# Side-chain changes in a minibinder against a fungal phospholipase/carboxylesterase/thioesterase

The target is a phospholipase/carboxylesterase/thioesterase domain-containing protein from Sordariomycetes.

Target sequence: MPSSPRVVGPATGHSHTHTIIVLHGRDSDAQEFSSEFFECEATGPETDRTLPALFPSVRWVFPQARPLHSERFHVEMSQWFDMWSVEDQQERAELQITGLRASVDCIAELIQEEELLVPRKRIFLTGISQGFATVLATFFADGGGGFAGLCGFSSWLPLADQAAPEVEVFVGNSSQQLAAMQRFYFGRNELSPLQMTSTPILLEHCHDDEVIDIKSGTRMRDFLSQLDMEVDWHEYQYGGHWFNEPQGVDDFVGFLRRYM

Starting binder sequence: LSLPIQLQFALREQNRLMEARRRLLSKFIRKYPGAKQKVKDDGAVDDEHFASYLDGADRDEYLRGTAEIAAQLVEVRAEIAAIERAL

A model of the two together, with the target as the first chain:
């Protein structure tokens, strides 16, 4: 049975203007992740500087990854797709394909449900680690673009070694490169290249991340920039495999305010 | 007890300890909003430097907490390495 997402609607007395979908990392759950996510504080004069207080018209949606068999550990664990090693995303990369396809389909359905409530231009797709890797795959599979923005933390481009050759054939042709990416991530919808490249992307990564080396993040940044994506990249000296506080939270708040 | 399951438990414990370290830092960053540490270019957090911005008991709590977590991380990382060598 698929798990229901955790939803935190707009504050009492506020209309629903925007939706932010936030995917958790591997071996995590929506309830614990969202509680810790909402503990982060921005700077400023406000008494309550948490994200829900700063954005009272936002519906926050935290989908739950289903339990999937781990080939490495021989157990079921909460993951968007199976991986042999989080630290080396290319090791046994073939393990990722089935789960990634299924998760792309699930998140695409979630986006379609949220589009019944607010227009796509008012939807942000967000995630940490494996969660944002899933967001990226879903964004390319969708092919329509036009989201308010993508927000990635401590993450990477899923199956990057396998994707790169498919795109390199079309160097100098952004539309064909985006079409190759869409096919690679299992997409079959109509492609809207301009709407894809105009979707702003926030990427944040800490240098002391001991789970996902920052080089995985900069590789993703460079790949997206080659596709003419609008990437807002930030790096911080500390924060580990999480958001940097307070500057990383402030940069996220600034991004949200800019594109709302 | 299979080695893959032992590895999973050790990796979960490592993650729990890294999260505890992060939460300890966040607690005092929020309490001392003007205090920030610049880590060296190698990206390591300098606990003594950050602790210098904290008052009395908070400084002692931070330094003791980070030392306890660091010691436990050394232990669990050695366990992970040993399990990985055996696999």
């Amino acid at each position: 049975m698929p798990s229901s997402p955790r939803v935190v609607g707009p504050a009492t007395g506020h209309s629903h203007t925007h939706t932010i979908i936030v995917l958790h990392g591997r071996d995590s759950d929506a309830q614990e992740f969202s509680s810790e996510f909402f503990e982060c504080e921005a700077t400023g004069p406000e008494t309550d500087r948490t994200l829900p207080a700063l954005f009272p018209s936002v519906r926050w949606v935290f989908p739950q990854a289903r339990p999937l068999h781990s080939e490495r550990f021989h157990v079921e664990m909460s993951q968007w797709f199976d991986m042999w090693s989080v630290e080396d995303q290319q090791e046994r990369a073939e393990l990722q394909i089935t789960g990634l396809r299924a998760s792309v389909d699930c998140i695409a359905e979630l986006i379609q449900e949220e589009e019944l409530l607010v227009p796509r231009k008012r939807i942000f797709l967000t995630g940490i680690s494996q969660g944002f890797a899933t967001v990226l795959a879903t964004f390319f599979a969708d092919g329509g673009g036009g989201f308010a923005g993508l927000c990635g933390f401590s993450s990477w481009l899923p199956l990057a070694d396998q994707a790169a050759p498919e795109v390199e054939v079309f160097v100098g042709n952004s539309s064909q490169q985006l079409a190759a990416m869409q096919r690679f991530y299992f997409g079959r919808n109509e492609l809207s290249p301009l709407q894809m490249t105009s979707t702003p992307i926030l990427l944040e990564h800490c240098h002391d991340d001991e789970v996902i080396d920052i080089k995985s993040g900069t590789r993703m940044r460079d790949f997206l920039s080659q596709l003419d994506m609008e990437v807002d990249w930030h790096e911080y000296q500390y924060g580990g495999h999480w958001f940097n506080e307070p500057q990383g939270v402030d940069d996220f708040v600034g991004f949200l305010r800019r594109y709302m | 007890l299979s080695l893959p399951i032992q590895l999973q438990f050790a990796l979960r414990e490592q993650n729990r300890l890294m999260e505890a370290r992060r939460r300890l830092l966040s607690k005092f960053i929020r309490k001392y909003p003007g205090a920030k540490q610049k880590v060296k270019d190698d990206g390591a957090v300098d606990d003594e430097h950050f602790a210098s911005y904290l008052d009395g008991a908070d400084r002692d709590e931070y330094l003791r907490g980070t030392a306890e977590i660091a010691a436990q991380l050394v232990e669990v990382r050695a366990e992970i390495a040993a399990i990985e060598r055996a696999l």

All structures, and all judgments that a change strengthens, weakens or maintains binding, are computed rather than measured.

## The arginines of the first helix

Changing binder arginine 22 to isoleucine in the first helix, together with aspartate 41 to leucine in a loop, is computed to be strongly unfavorable. Arg22 forms a salt bridge with target Glu36 and lies against target Trp242, whereas Asp41 has no stable contact. The variant cannot be placed reliably on the target. Isoleucine, uncharged and branched near the backbone, is the likelier cause, though neither change is tested alone.

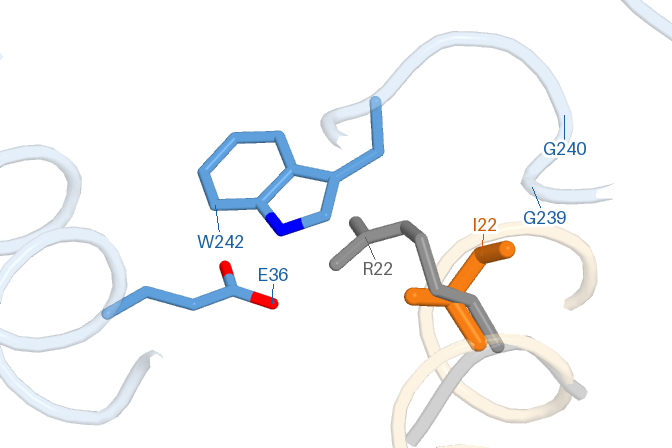
Arginine 22 to isoleucine, overlaid on the incumbent's pose, with the old side chain gray, the new one orange and target Glu36, Gly239, Gly240 and Trp242 blue. Here and below, any dashes link polar atoms that lie close in one sampled model; the discussion ignores those that don't recur across predictions.

A large predicted loss also follows proline 4 to methionine with arginine 23 to tyrosine. In the starting design, still the incumbent, Pro4 rests on target Phe73 and His74, and Arg23, farther along the helix, pairs with target Glu36. No convincing complex emerges, perhaps because tyrosine cannot replace that charge pair.

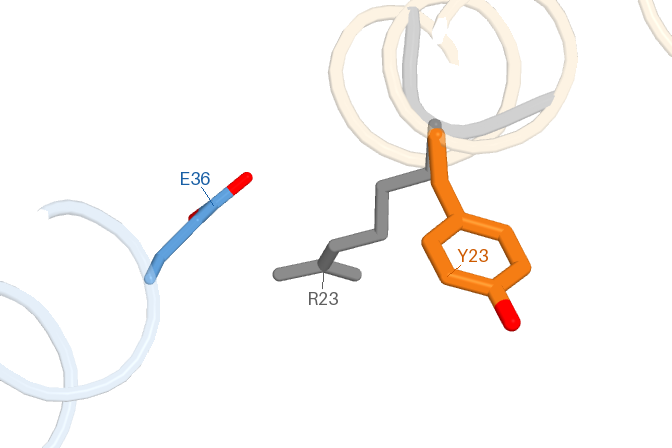
Arginine 23 to tyrosine, overlaid on the incumbent's pose beside target Glu36.

Arginine 23 to proline with glycine 43 to serine is predicted to be highly deleterious. Gly43, in a binder loop, only grazes target Gln237. Proline removes the bridge to target Glu36 and probably distorts the helix, which may explain why the binding arrangement becomes uncertain.

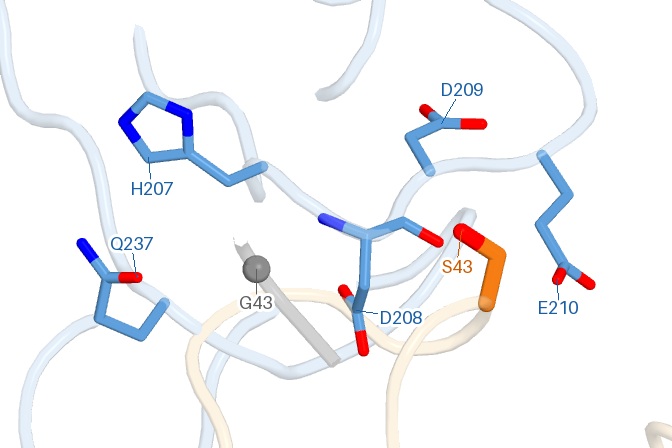
Glycine 43 to serine, overlaid on the incumbent's pose near target Asp208, Glu210 and Gln237.

Combining arginine 12 to glutamate with arginine 22 to valine gives another large predicted loss. Arg12 ordinarily pairs with target Asp27, which glutamate would be expected to repel, and valine shares isoleucine's branching at position 22. Either could account for the lack of a dependable pose.

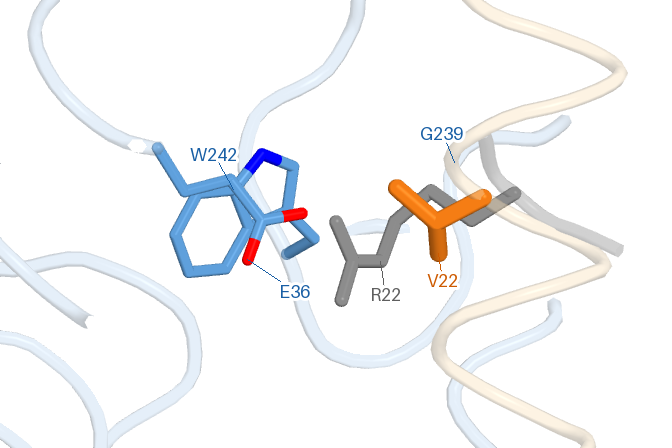
Arginine 22 to valine, overlaid on the incumbent's pose near target Glu36, Gly239 and Trp242.

## The Phe73 patch and the target's acidic residues

Glutamine 8 to phenylalanine with arginine 21 to methionine, both in the first helix, is computed to be strongly favorable. Gln8 touches only target Phe73, whereas Phe8 also reaches Asp27, Val75 and Met77. Met21 gives up a salt bridge to target Glu210 and finds no lasting partner, and binder Glu84 loses its bridge to target Arg72. The aromatic ring plausibly covers enough nonpolar surface to outweigh these losses, although its contribution is not isolated. Both changes enter the incumbent.

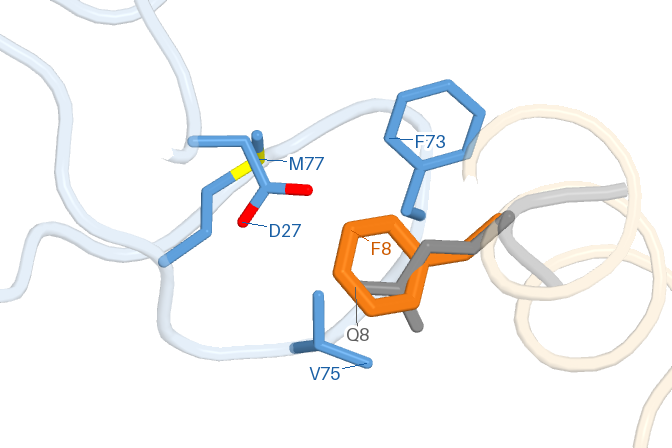
Glutamine 8 to phenylalanine, with target Asp27, Phe73, Val75 and Met77.

Against this incumbent, arginine 12 to asparagine with arginine 30 to tyrosine is predicted to be severely deleterious. Arg12 pairs with target Asp27, while Arg30, late in the first helix, lies against target Glu39 and Glu41 and bridges to Glu245. Withdrawing two positive charges from these acidic sites probably explains why no credible complex is modelled.

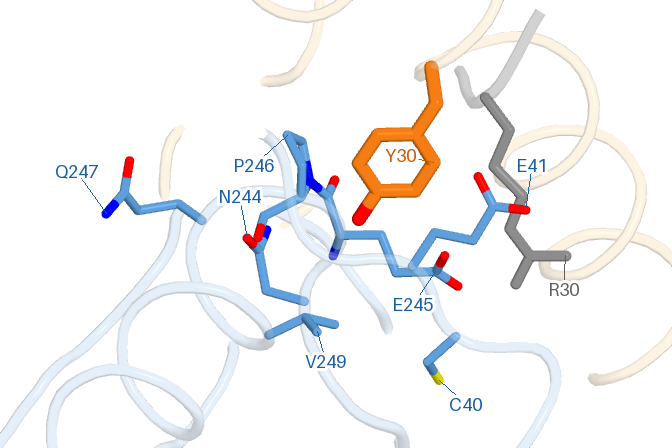
Arginine 30 to tyrosine, overlaid on the incumbent's pose near target Cys40, Glu41, Glu245 and Pro246.

The design carrying isoleucine 5 to tryptophan and arginine 77 to tyrosine shows a large predicted loss. Ile5 contacts target Val75, and Arg77, on the third helix, supplies the remaining salt bridge to target Glu210. The variant's placement is unreliable, so crowding by tryptophan and loss of the bridge both remain possible causes.

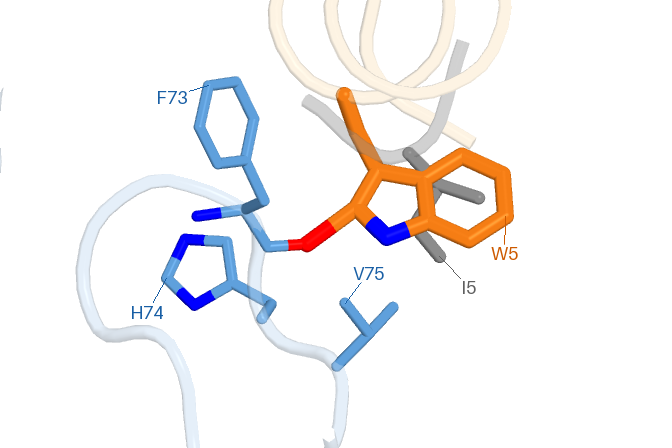
Isoleucine 5 to tryptophan, with target Phe73, His74 and Val75.

Isoleucine 5 to glutamine with glutamine 37 to valine yields a predicted gain. Gln5 trades the contact with target Val75 for one with His74, including a hydrogen bond to its backbone. In the binder's loop, Val37 loses a hydrogen bond to target Tyr238 but stays against it, and binder Leu25 and Ile29 now meet that tyrosine too. The gain may reflect the new hydrogen bond, the nonpolar cluster or both. This design becomes the incumbent.

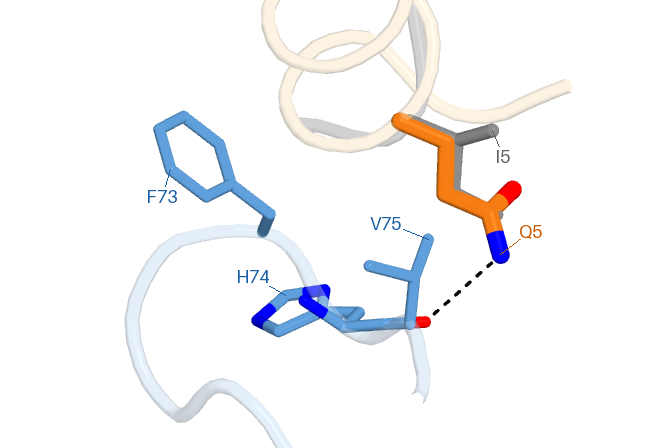
Isoleucine 5 to glutamine, with target Phe73, His74 and Val75.

Arginine 12 to tyrosine with valine 37 to tryptophan is computed to be very unfavorable. The pair removes the charge facing target Asp27 and puts a much larger side chain beside target Tyr238, leaving no well-defined pose. Every replacement of Arg12 accompanies a large predicted loss, which suggests that its bridge matters, although a second change is always present.

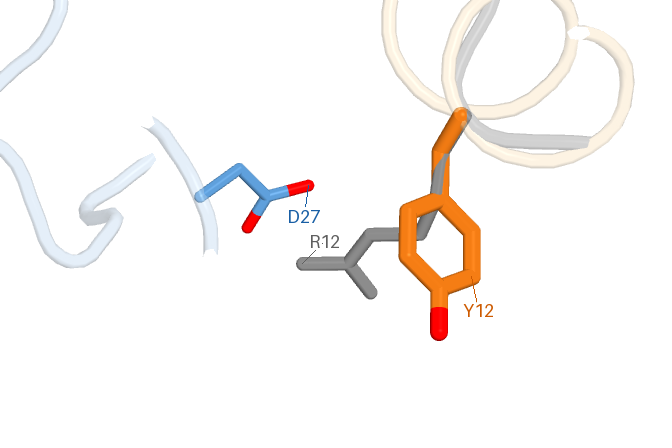
Arginine 12 to tyrosine, overlaid on the incumbent's pose beside target Asp27.

## The first helix opposite target Glu210, Trp242 and Phe73

Methionine 18 to valine with arginine 22 to asparagine is predicted to be neutral, and the incumbent stays. Val18 loses methionine's contact with target Glu210, while Asn22 exchanges packing against target Trp242 for a hydrogen bond to the backbone of Gly239. Arginine is thus dispensable at position 22 in this background, where it already lacks its bridge to target Glu36. A polar replacement may suit the site better than isoleucine or valine.

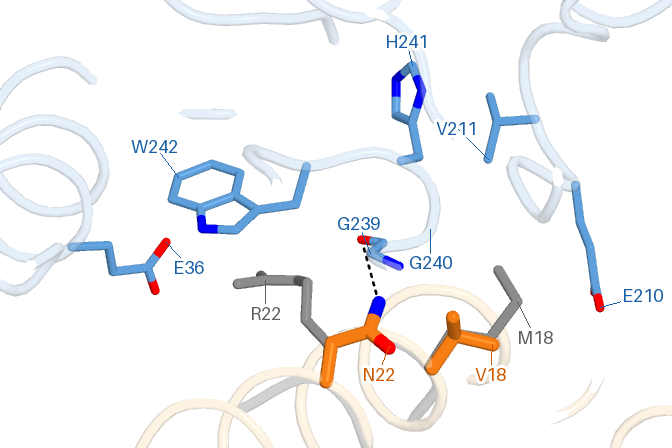
Arginine 22 to asparagine and methionine 18 to valine, with target Glu36, Glu210, Gly239 and Trp242.

Predicted binding is essentially unchanged by proline 4 to glutamine with methionine 18 to arginine. Gln4 keeps the contacts with target Phe73 and His74, and Arg18 adds a salt bridge to target Glu210, while binder Gln5 ceases to pack against His74. The extra bridge brings no evident net benefit, and neither change is kept.

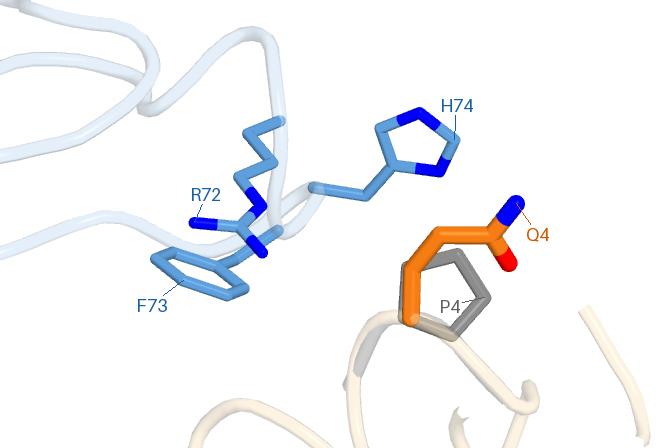
Proline 4 to glutamine, with target Arg72, Phe73 and His74.

Phenylalanine 9 to leucine in the first helix, with glutamate 79 to glutamine in the third, is computed to be neutral and is not adopted. Consistent with this, neither position engages the target steadily before or after, although binder Gln5 again loses its packing against target His74.

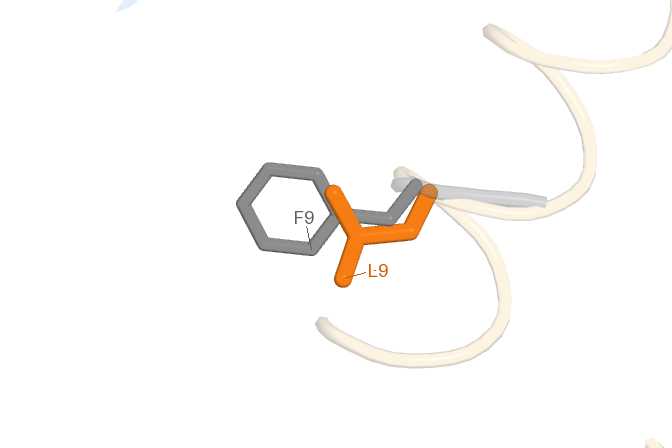
Phenylalanine 9 to leucine, with no target residue near enough to be drawn.

Changing phenylalanine 8 to asparagine and arginine 23 to leucine produces a large predicted loss. Small, polar asparagine is unlikely to cover target Phe73, Val75 and Met77 as the ring does, and leucine cannot maintain the bridges that Arg23 now makes to target Glu36 and Glu39. With both regions altered, no trustworthy arrangement is found.

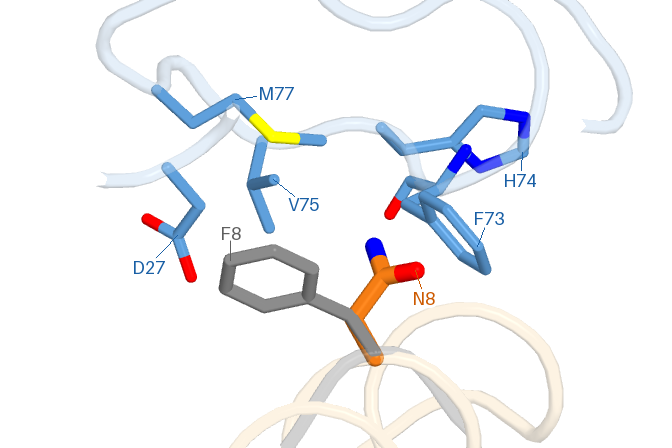
Phenylalanine 8 to asparagine, overlaid on the incumbent's pose near target Asp27, Phe73, Val75 and Met77.

## The surroundings of target His74 and Glu36

Proline 4 to isoleucine with arginine 77 to lysine makes little computed difference, so the incumbent stands. Ile4 contacts target Arg72 and Phe73 instead of Phe73 and His74. Binder Gln5 loses its hold on His74, and binder Phe8 its contact with target Asp27. Lys77 preserves the bridge to target Glu210, suggesting that a positive charge suffices there.

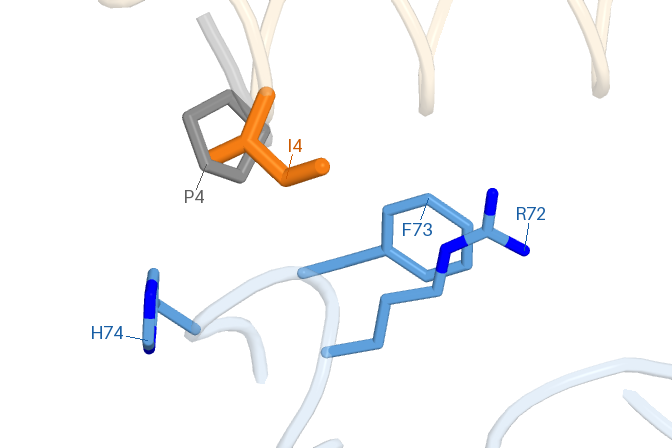
Proline 4 to isoleucine, with target Arg72, Phe73 and His74.

Glutamate 19 to arginine with valine 37 to isoleucine is predicted to be neutral. Where Glu19 has no regular partner, Arg19 reaches from the first helix to pair with target Glu32 and touch Glu36. Ile37 remains on target Tyr238, but binder Leu25 and Ile29 lose contact with it. These effects may cancel, and neither change is retained.

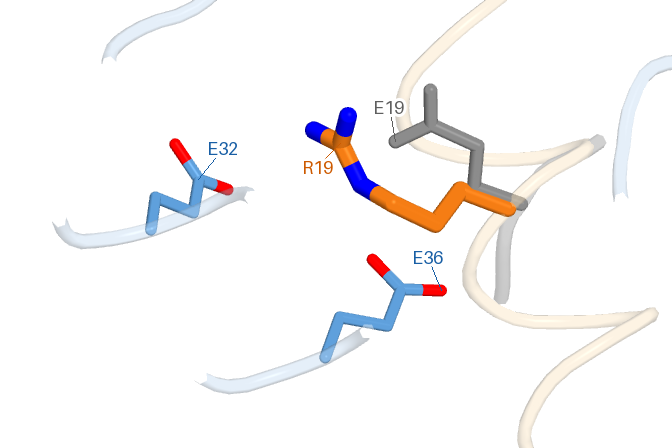
Glutamate 19 to arginine, with target Glu32 and Glu36.

Neither gain nor loss is predicted for serine 2 to aspartate with aspartate 47 to asparagine. Near the binder's amino terminus, Asp2 turns a glancing contact with target His74 into a hydrogen bond, while position 47, in the second helix, stays unengaged. The contacts do not explain why the added bond fails to help, and the design is set aside.

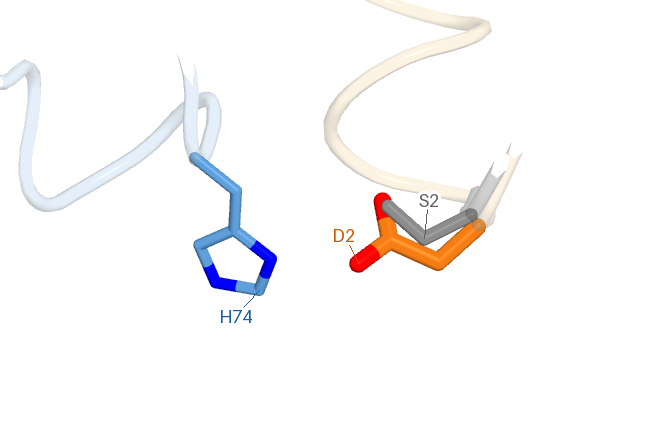
Serine 2 to aspartate, with target His74.

Leucine 11 to methionine with methionine 18 to asparagine, both in the first helix, is computed to be about equal to the incumbent and does not replace it. Met11 lies against target Phe73 as leucine does, while Asn18 only brushes target Glu210, implying that the packing of Met18 contributes little.

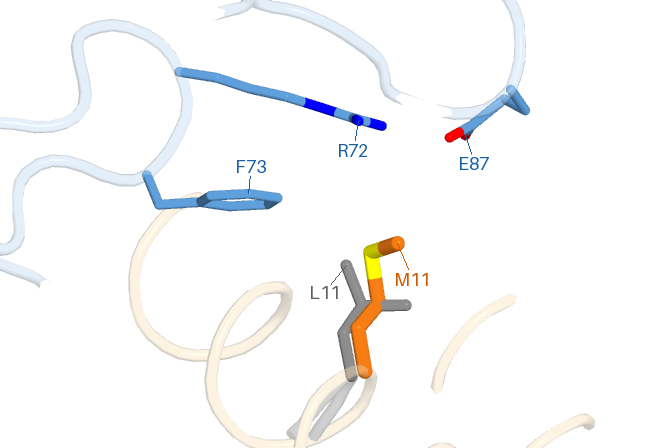
Leucine 11 to methionine, with target Arg72, Phe73 and Glu87.

## The interface as a whole

The best design carries isoleucine 5 to glutamine, glutamine 8 to phenylalanine, arginine 21 to methionine and glutamine 37 to valine. It shows a large predicted gain over the start, and its interface is modelled with confidence.

Its sequence is: LSLPQQLFFALREQNRLMEAMRRLLSKFIRKYPGAKVKVKDDGAVDDEHFASYLDGADRDEYLRGTAEIAAQLVEVRAEIAAIERAL

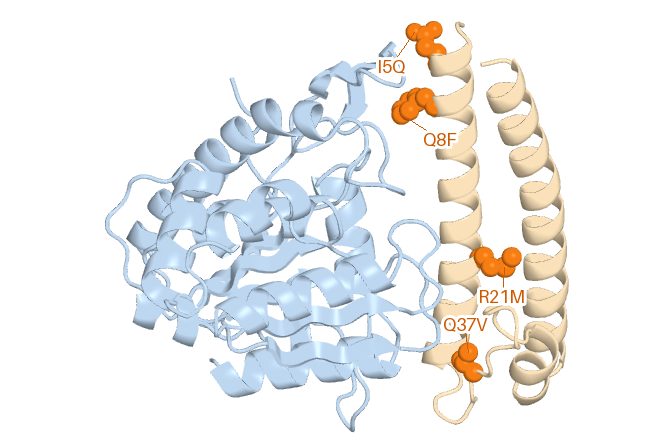
The whole final complex, with the target pale blue, the binder pale orange and the side chains that differ from the start as orange spheres.

The predictions favor a binder that covers two nonpolar sites. Around target Phe73, Val75 and Met77, they favor an aromatic ring at binder position 8, supported by aliphatic side chains at 7 and 11 and a glutamine at 5 that bonds to the backbone of target His74. Around target Tyr238, they favor moderately sized aliphatic residues at binder positions 25, 29 and 37. They also favor positive charges at binder positions 12, 23, 30 and 77, facing target Asp27, Glu36 with Glu39, Glu245 and Glu210, respectively.

Binder positions 4 and 18 tolerate varied side chains, and added polar contacts at 2, 18 or 19 bring no clear predicted gain. Because the changes come in pairs, what to avoid is inferred: the predictions disfavor removing those four positive charges, a small polar residue at 8, tryptophan at 5 or 37, branched nonpolar residues at 22, and proline well inside the first helix.